Mutating a nanobody against a nuclear transport factor 2 family protein

The target is a nuclear transport factor 2 family protein from Chromatiales, possibly a single domain of it.

Target sequence: MADLEGKIADFLHDRQELLQCAGGQGHWQADSMEFDILETGERTVIIVIRFIEVMMDPDGQVDRCARMRLELDEFGEIVAARVC

Starting nanobody, numbered sequentially along the chain: QVQLQESGGGLVQPGSSLRLSCAASGFTFDLYFMHWVRQAPGKGPEWVSIITRKGKVKNYATSVKGRFSISRDNPSKTLYLQMNSLRPEDSAVYYCARPKIDPDSSILSASTEYYRGQGTQVTVSS

A model of the two together, with the target as the first chain:
């Protein structure tokens, strides 16, 4: 669903707290974030996110992924996210 | 299972170019960010470059930025590293690497754990 993918992309943009949920300690590179929708339910969406974490060592970069549950309100807006 | 096979290395003079290839099999190639790392004799592994799944973002170590270019061809499951203006300090065994993070599971602590191939030797000598 293009509208749902757009909403997810917008929701995840600028959400630096996702780094802590994914267990990272560095700085994530926002324009590297990608996601896939694994499941859609009535009020939930399960996704996998992937991003580059830039470590404090300037020549160290790692990629991370995390499975997340997004909760939707009755209007289809994302109101919560948590790492599964 | 996961197999990565690097090729394209050789002995060249400083200032030369080489293009490395990495053939991937045993996994869904286009679901993973891919890396190049290198290891010179007597030294630890050194990260060289990373590329996202569709190539939107490409990052490089400071020592190679502006000279090396990473790319990928997802239909052929192949990763590339174009190396220009080679220097003696680029001499190393080069490995392509896939992170061990499973995209379908909970996140793992994944700092530098990777599958890698047997490597391809690049020797730059004057």
């Amino acid at each position: 669903m293009a509208d749902l993918e757009g909403k997810i992309a917008d929701f995840l943009h600028d959400r630096q707290e996702l780094l802590q949920c994914a267990g990272g300690q560095g700085h994530w590179q926002a324009d590297s974030m990608e996601f896939d929708i694994l499941e859609t339910g009535e009020r939930t969406v399960i996704i996998v996110i992937r991003f580059i974490e830039v470590m404090m060592d300037p020549d160290g970069q790692v990629d991370r992924c995390a499975r997340m549950r997004l909760e939707l309100d009755e209007f289809g807006e994302i109101v919560a996210a948590r790492v599964c | 299972q996961v197999q990565l096979q690097e090729s394209g290395g050789g002995l060249v003079q400083p200032g030369s170019s080489l293009r490395l290839s990495c053939a991937a099999s045993g996994f869904t190639f286009d679901l993973y960010f891919m890396h190049w790392v290198r290891q010179a004799p007597g030294k630890g592994p050194e990260w060289v470059s990373i590329i996202t799944r569709k190539g939107k973002v490409k990052n490089y170590a400071t020592s190679v930025k502006g000279r090396f270019s990473i790319s990928r061809d997802n239909p052929s499951k192949t990763l590339y590293l174009q190396m220009n203006s080679l220097r003696p300090e680029d001499s190393a065994v080069y490995y392509c690497a896939r992170p061990k993070i499973d995209p379908d599971s909970s996140i793992l602590s994944a700092s530098t754990e990777y599958y890698r191939g047997q490597g391809t030797q690049v020797t730059v000598s004057s």

All structures and binding effects described here come from computation rather than measurement.

1. Is the Pro103Tyr/Ser111Ala mutant better than, worse than or tied with its parent, the starting nanobody? Prediction: Tied, so the parent stays. In the binder's CDR3 loop, Pro103 rests against target Val48, whereas Tyr103 lies against target Arg50 and Cys65. Ala111 gains a hydrogen bond from its backbone to that of target Asp63, yet the new contacts bring no net benefit.

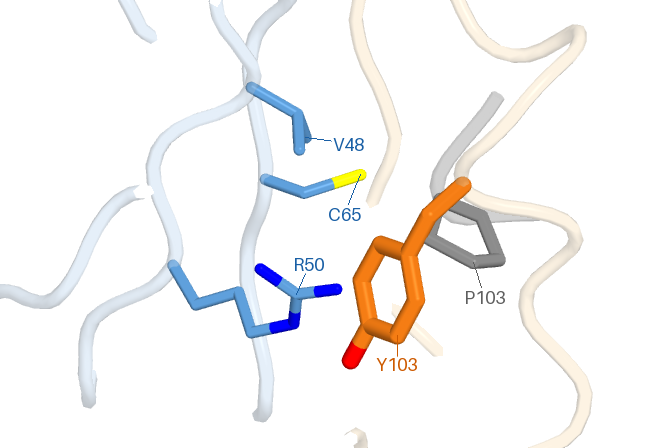
Pro103Tyr is shown with the old side chain in gray, the new one in orange and target Val48, Arg50 and Cys65 in blue. Here and below, any dashes link polar atoms that lie close in one sampled model; the text counts only contacts that most of the models share.

2. Gain, loss or no change from Lys56Asp/Asn59Gln? Prediction: A loss. In the parent's CDR2, Asn59 hydrogen-bonds to target Gln29 and Gln61, and Lys56 grazes target Asp31. The mutant cannot be placed reliably, but the longer glutamine may spoil those bonds, or Asp56 may repel the nearby acid.

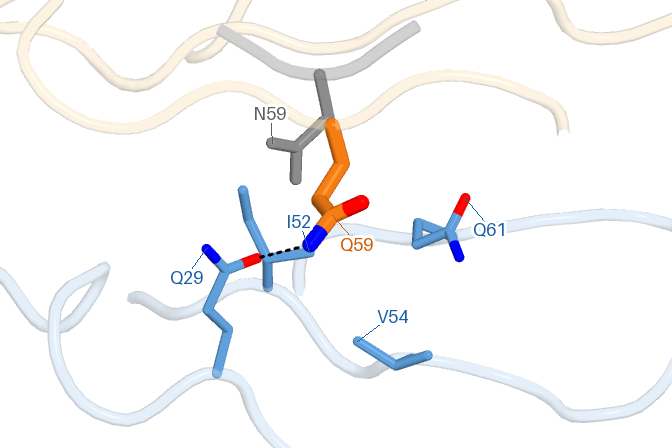
Asn59Gln is shown with target Gln29, Ile52, Val54 and Gln61.

3. Is the binder improved by Val57Gln/Pro103Asp? Prediction: It appears not; binding worsens greatly. The parent's Val57 sits against target Asp31 and Ser32, and its Pro103 against target Val48. Making these nonpolar side chains polar may disrupt their packing, though there is no dependable model of the complex to check.

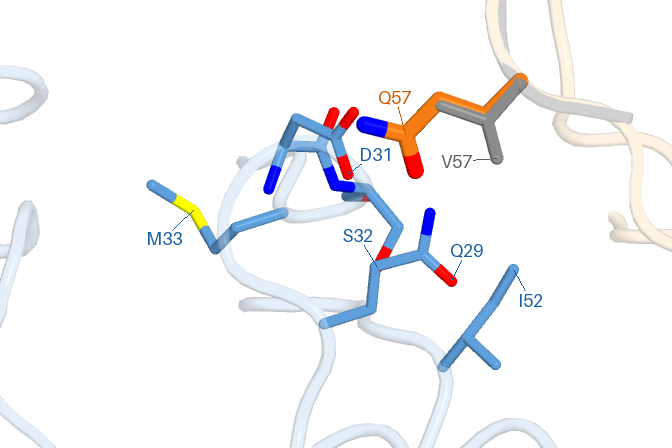
Val57Gln is overlaid on the parent's pose beside target Gln29, Asp31, Ser32, Met33 and Ile52.

4. Does His35Lys/Thr52Asn weaken or strengthen the binder's grip? Prediction: It weakens it severely. The parent's His35, in CDR1, hydrogen-bonds to target Asp63, while its Thr52 skims target Ser32, Glu34 and Ile52. Lysine might seem a good partner for an acid, but it may lack the histidine's fit. The mutant's pose is uncertain, and either mutation could be responsible.

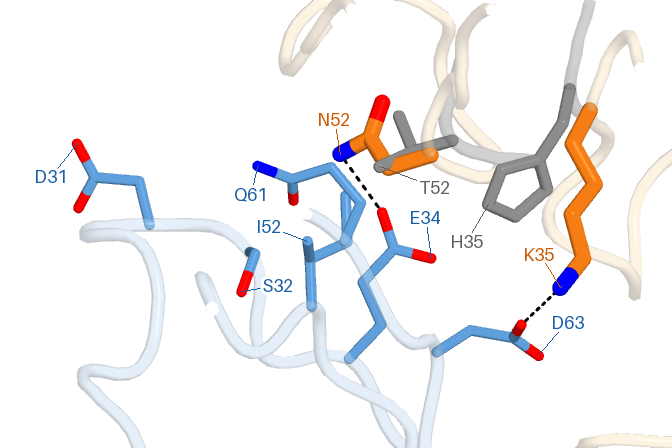
His35Lys and Thr52Asn are shown with target Ser32, Glu34, Ile52, Gln61 and Asp63.

5. Where does Arg53Ala/Ile107Ser belong: stronger binder, weaker binder or no change? Prediction: No change. Binder Arg53 forms salt bridges with target Glu34 and Asp36 but lies close to the positive target Arg50. In the mutant, Thr52 and the backbones of Ala53 and Lys54 hydrogen-bond to target Glu34. These bonds and the relief of repulsion may offset losing the bridges and Ile107's contact with target Arg64.

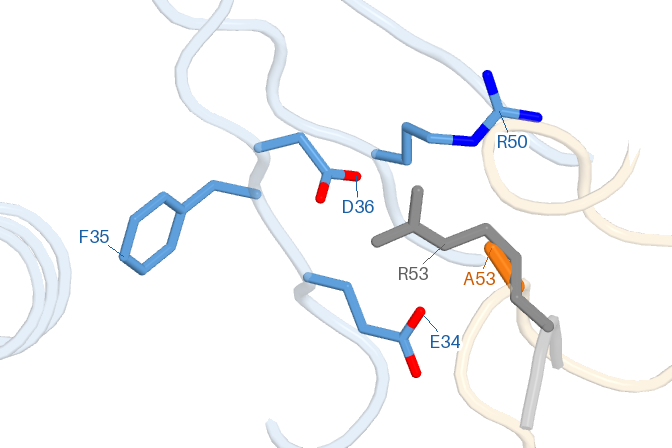
Arg53Ala is shown with target Glu34, Phe35, Asp36 and Arg50.

6. True or false: Pro103Gly/Ile107Val would outperform the parent? Prediction: False, the two would tie. The smaller CDR3 residues give up packing against target Val48 and Arg64, while binder Ser111 gains a hydrogen bond to the backbone of target Asp63. The lost contacts seem minor or easily replaced.

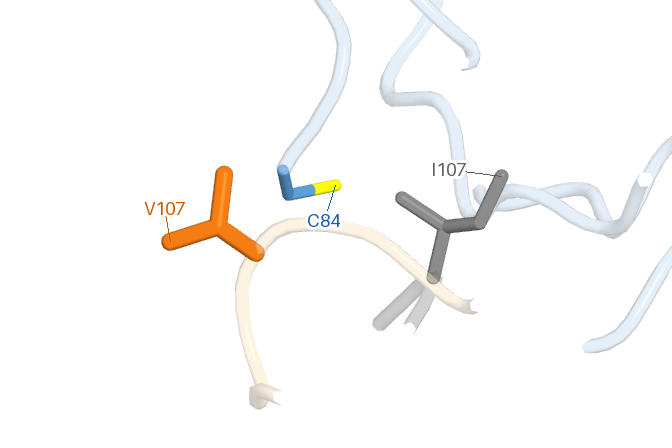
Ile107Val is shown near target Cys84, with the parent overlaid on the mutant's pose.

7. Better, worse or a tie for Phe33Leu/Arg53Leu? Prediction: Far worse, with no trustworthy pose. The parent's Phe33 nestles among target Glu34, Arg50, Phe51, Ile52 and Asp63, a space leucine may fill poorly. Binder Arg53's salt bridges also go, but mutant 5 tolerates that. The missing ring is therefore the likelier cause, although Leu53 could do harm of its own.

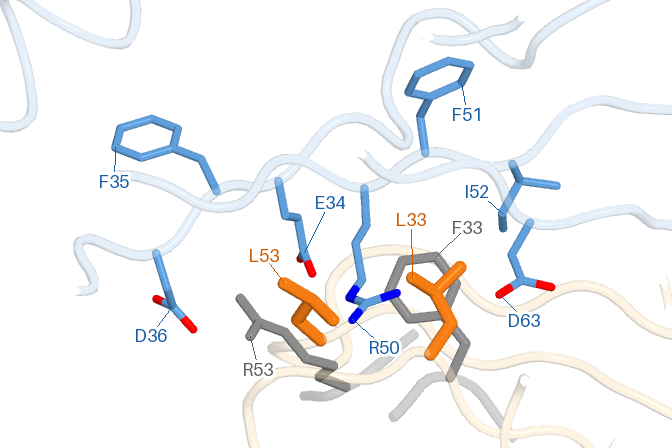
Phe33Leu and Arg53Leu are shown with target Glu34, Asp36, Arg50, Phe51, Ile52 and Asp63.

8. Does Ser106Tyr/Leu108Glu bring a gain, a loss or no change? Prediction: No change. Binder Ser106 has no lasting contact, and Tyr106 only brushes target Arg67. Binder position 108 trades a faint touch on target Arg64 for one on Cys65. Both sites seem peripheral in this parent.

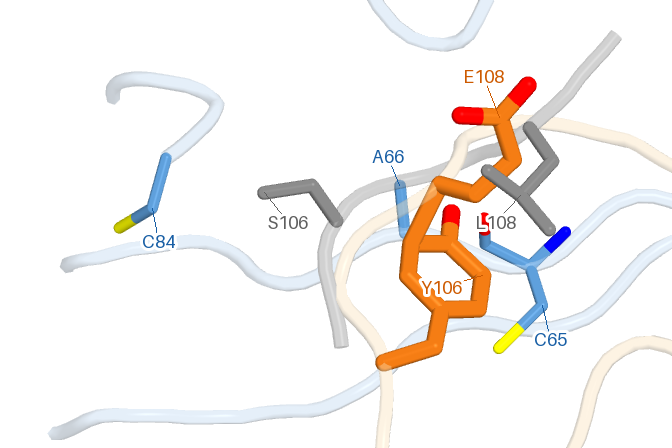
Ser106Tyr and Leu108Glu are shown with target Cys65, Ala66 and Cys84.

9. Does Arg53Ala/Pro99Asn improve the binder? Prediction: It appears so, and this mutant becomes the parent. Where Pro99 in CDR3 simply leans on target Asp63, Asn99 hydrogen-bonds to its backbone. Ala53 again removes a positive charge near target Arg50, and its backbone and binder Thr52 bond to target Glu34. The tie in mutant 5 hints that Asn99 matters, but neither mutation is tested alone.

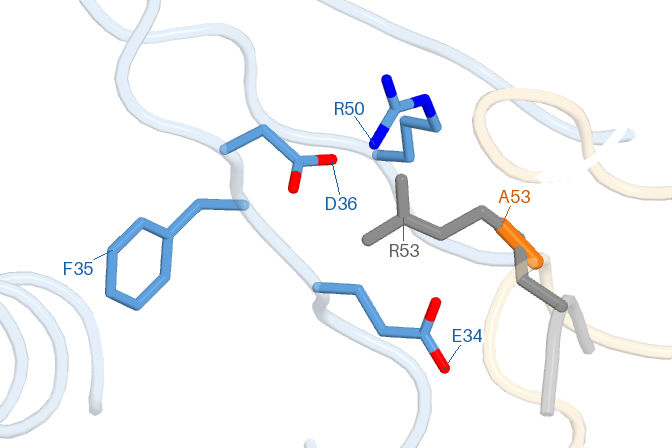
Arg53Ala is shown beside target Glu34, Phe35, Asp36 and Arg50.

10. Is the grip weakened or strengthened by Lys54Ala/Val57Leu? Prediction: Weakened. The parent's Lys54 forms a salt bridge with target Asp36 and hydrogen-bonds to the backbone of target Phe35. Ala54 keeps only its own backbone's bond to target Glu34. Leu57 additionally reaches target Gln29, which apparently does not make up for the lost lysine.

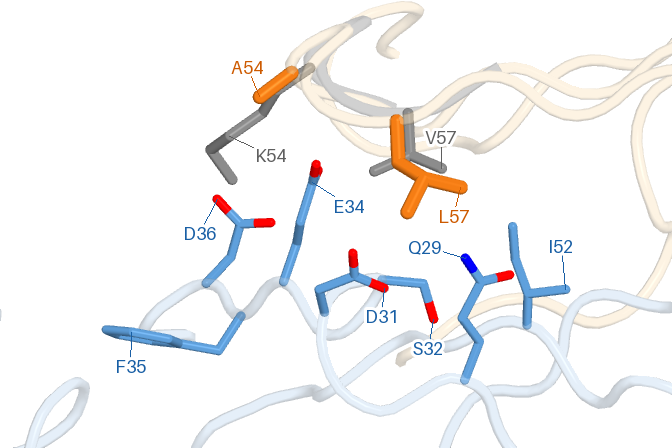
Lys54Ala and Val57Leu are shown with target Gln29, Asp31, Ser32, Glu34, Phe35 and Asp36.

11. Stronger binder, weaker binder or no change with Ile50Met/Leu108Met? Prediction: A weaker binder. Met50 keeps Ile50's contact with target Ile52, though binder Thr52 loses its own. In this parent Leu108 fits against target Ala22, Cys65 and Ala66, whereas Met108 hardly reaches Ala22. Flexible methionines may pack less snugly than the branched residues, but their effects cannot be separated.

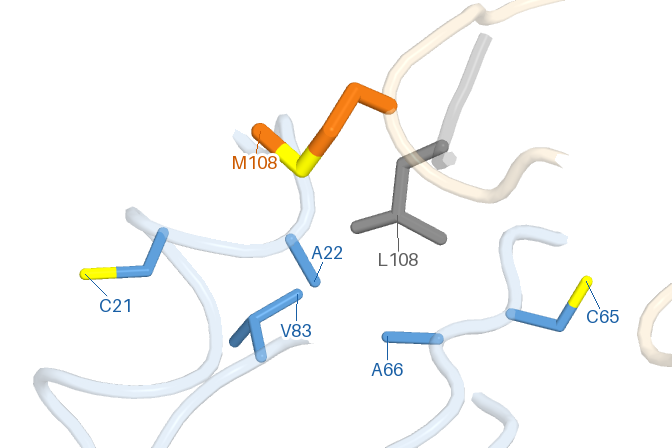
Leu108Met is shown with target Cys21, Ala22, Cys65, Ala66 and Val83.

12. True or false: His35Lys/Asp104Trp would bind better than the parent? Prediction: False, it would underperform. Trp104 gains contact with target Leu38, but Lys35 loses the histidine's hydrogen bond to target Asp63 and forms no salt bridge in its place. Together with mutant 4, this suggests that geometry matters more than positive charge at binder position 35.

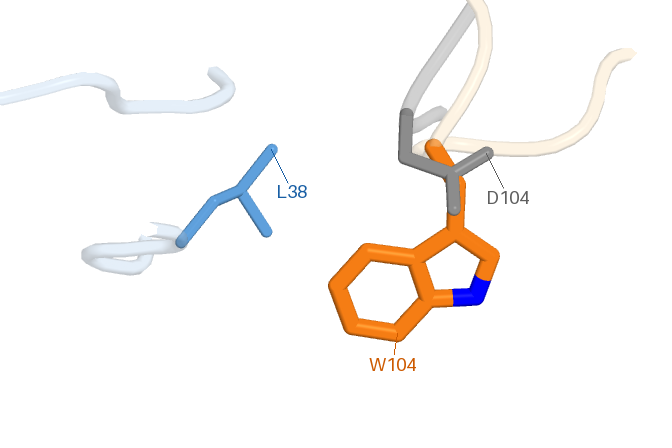
Asp104Trp is shown with target Leu38.

13. Which tag fits Gly55Ile/Val57Leu: better, worse or tie? Prediction: Worse, by a wide margin. The parent's Gly55 lightly touches target Glu34, and the mutant finds no convincing pose. Leu57 still permits one in mutant 10, so a plausible inference is that isoleucine crowds or distorts the CDR2 loop where glycine fits.

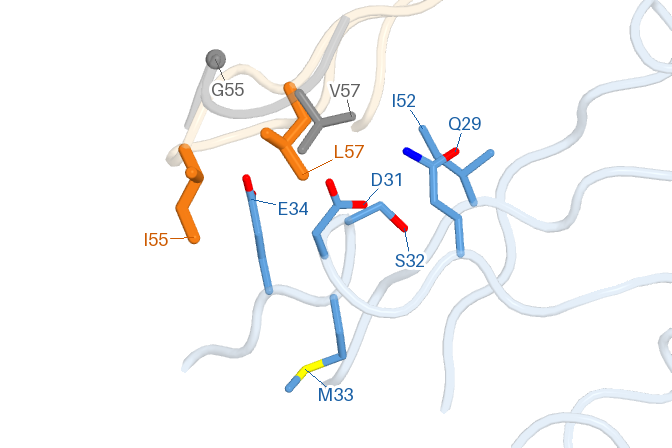
Gly55Ile and Val57Leu are overlaid on the parent's pose near target Gln29, Asp31, Ser32 and Glu34.

14. Gain, loss or no change from Leu31Glu/Ala110Val? Prediction: No change. Glu31 keeps the leucine's packing against target Asp36 and its backbone bond to target Arg50, though it puts acid beside acid. Val110 loses Ala110's backbone bond to target Arg64. New contacts from binder Asn99 to target Asp63 and from binder Ile101 to target Cys65 may compensate.

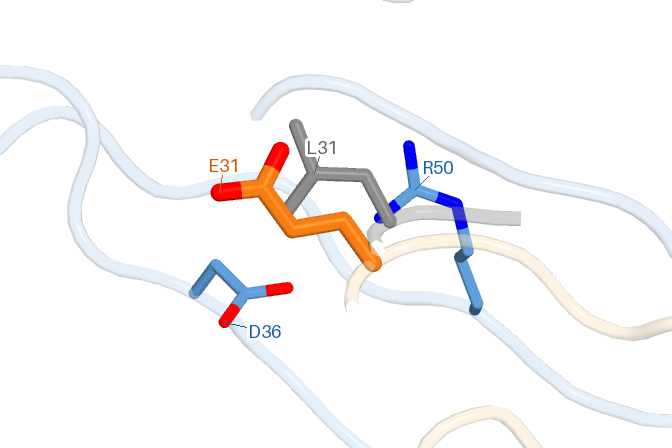
Leu31Glu is shown with target Asp36 and Arg50.

15. Is the binder improved by Lys54Arg/Leu108Asn? Prediction: It appears so, and both mutations pass into the new parent. Arg54 keeps the lysine's bonds, adds a salt bridge to target Glu34 and no longer holds its charge close to target Arg50. Asn108 gives up the leucine's packing. Arginine's broad charged group, spanning target Glu34 and Asp36, is thus the likelier source of the gain, though it is not tested alone.

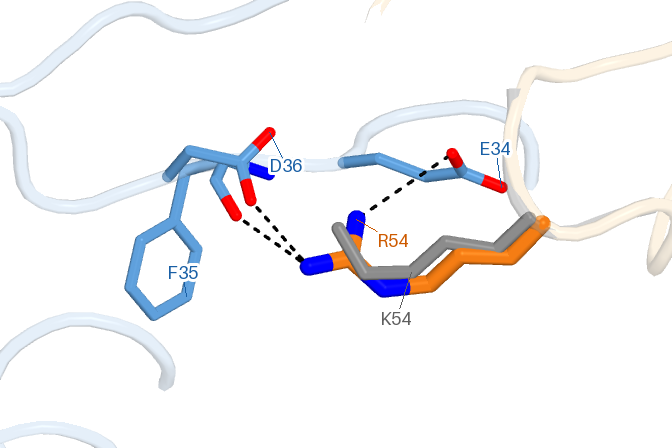
Lys54Arg is shown with target Glu34, Phe35 and Asp36.

16. Does Thr52Ser/Ala110Tyr loosen or tighten the grip? Prediction: It loosens it. Ser52 still hydrogen-bonds to target Glu34 but, lacking threonine's methyl group, no longer packs against target Ser32 and Ile52. Tyr110 replaces a backbone bond to target Arg64 with packing against that residue and target Gly23. Either change could explain the decline.

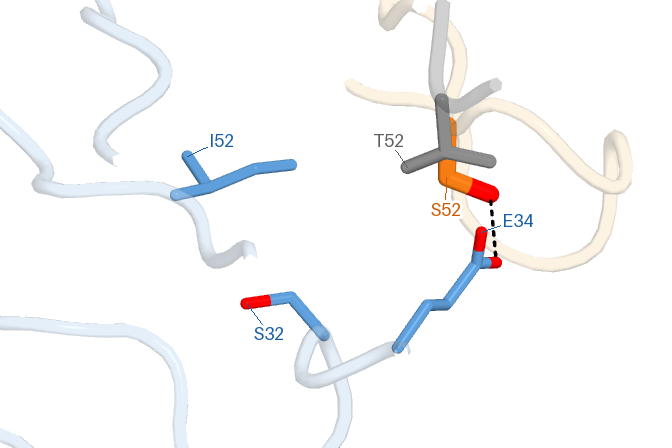
Thr52Ser is shown with target Ser32, Glu34 and Ile52.

17. Which bin takes Arg54Gly/Ser106Gly: stronger binder, weaker binder or no change? Prediction: Weaker binder. Gly54 retains the backbone bond to target Glu34 but loses the salt bridges to target Glu34 and Asp36. Binder position 106 makes little contact either way, so, as in mutant 10, the missing basic side chain is the probable cause.

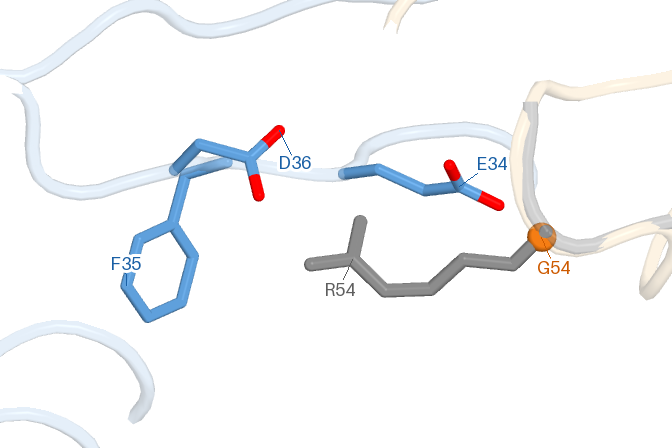
Arg54Gly is shown with target Glu34, Phe35 and Asp36.

18. True or false: Leu31Arg/Lys56Arg would outperform the parent? Prediction: True, and both mutations are kept. Where Lys56 only grazes target Glu34, Arg56 forms a salt bridge with it and hydrogen-bonds to the backbones of target Asp31 and Met33. Arg31 preserves the leucine's contacts with target Asp36 and Arg50. The contacts point to Arg56, though Arg31 may contribute.

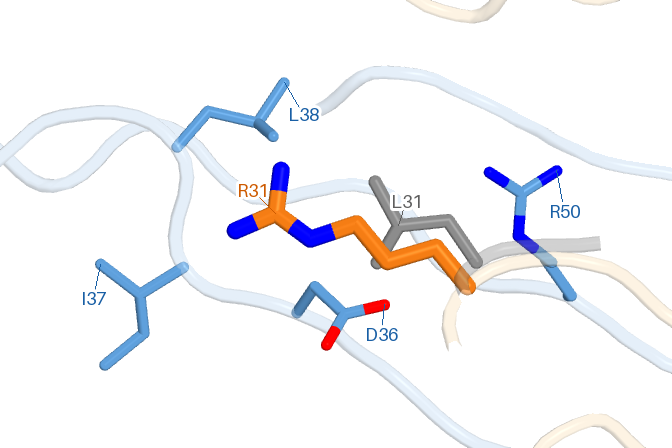
Leu31Arg is shown with target Asp36, Ile37, Leu38 and Arg50.

The best design overall is mutant 18, which carries Leu31Arg/Arg53Ala/Lys54Arg/Lys56Arg/Pro99Asn/Leu108Asn. It is predicted to bind far better than the starting nanobody, with moderate confidence in the modelled interface.

Final sequence: QVQLQESGGGLVQPGSSLRLSCAASGFTFDRYFMHWVRQAPGKGPEWVSIITARGRVKNYATSVKGRFSISRDNPSKTLYLQMNSLRPEDSAVYYCARNKIDPDSSINSASTEYYRGQGTQVTVSS

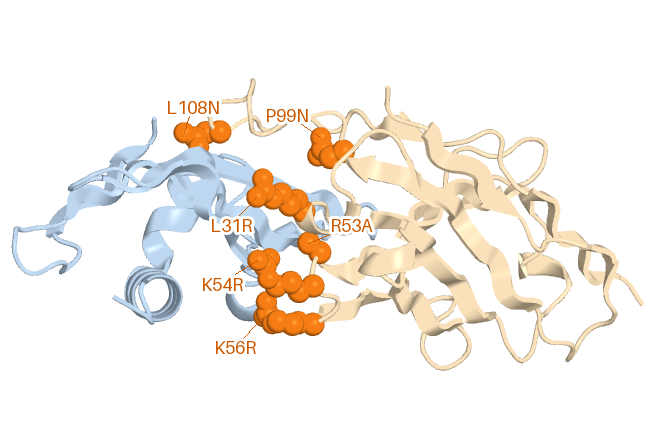
The final complex is shown with the target in pale blue, the binder in pale orange and the side chains that differ from the start as orange spheres.

What does this target want from a binder? The predictions favor arginines at binder positions 54 and 56, which between them engage the acidic target Glu34 and Asp36 and the neighbouring backbone. Placement of the charge seems to matter, since a small alanine serves at binder position 53, near target Arg50. They also favor an aromatic Phe33 in the binder, with His35 and Asn99 hydrogen-bonding to target Asp63, Thr52 to target Glu34, and Asn59 to target Gln29 and Gln61. Binder positions 31, 106 and 107 appear more tolerant.

Because the mutations come in pairs, what to avoid at any one position is an inference. In the binder, the predictions argue against removing the ring at 33 or the positive charge at 54, putting lysine at 35, and replacing Thr52. They also disfavor an acid at 56 and bulkier residues in place of Gly55 or Val57.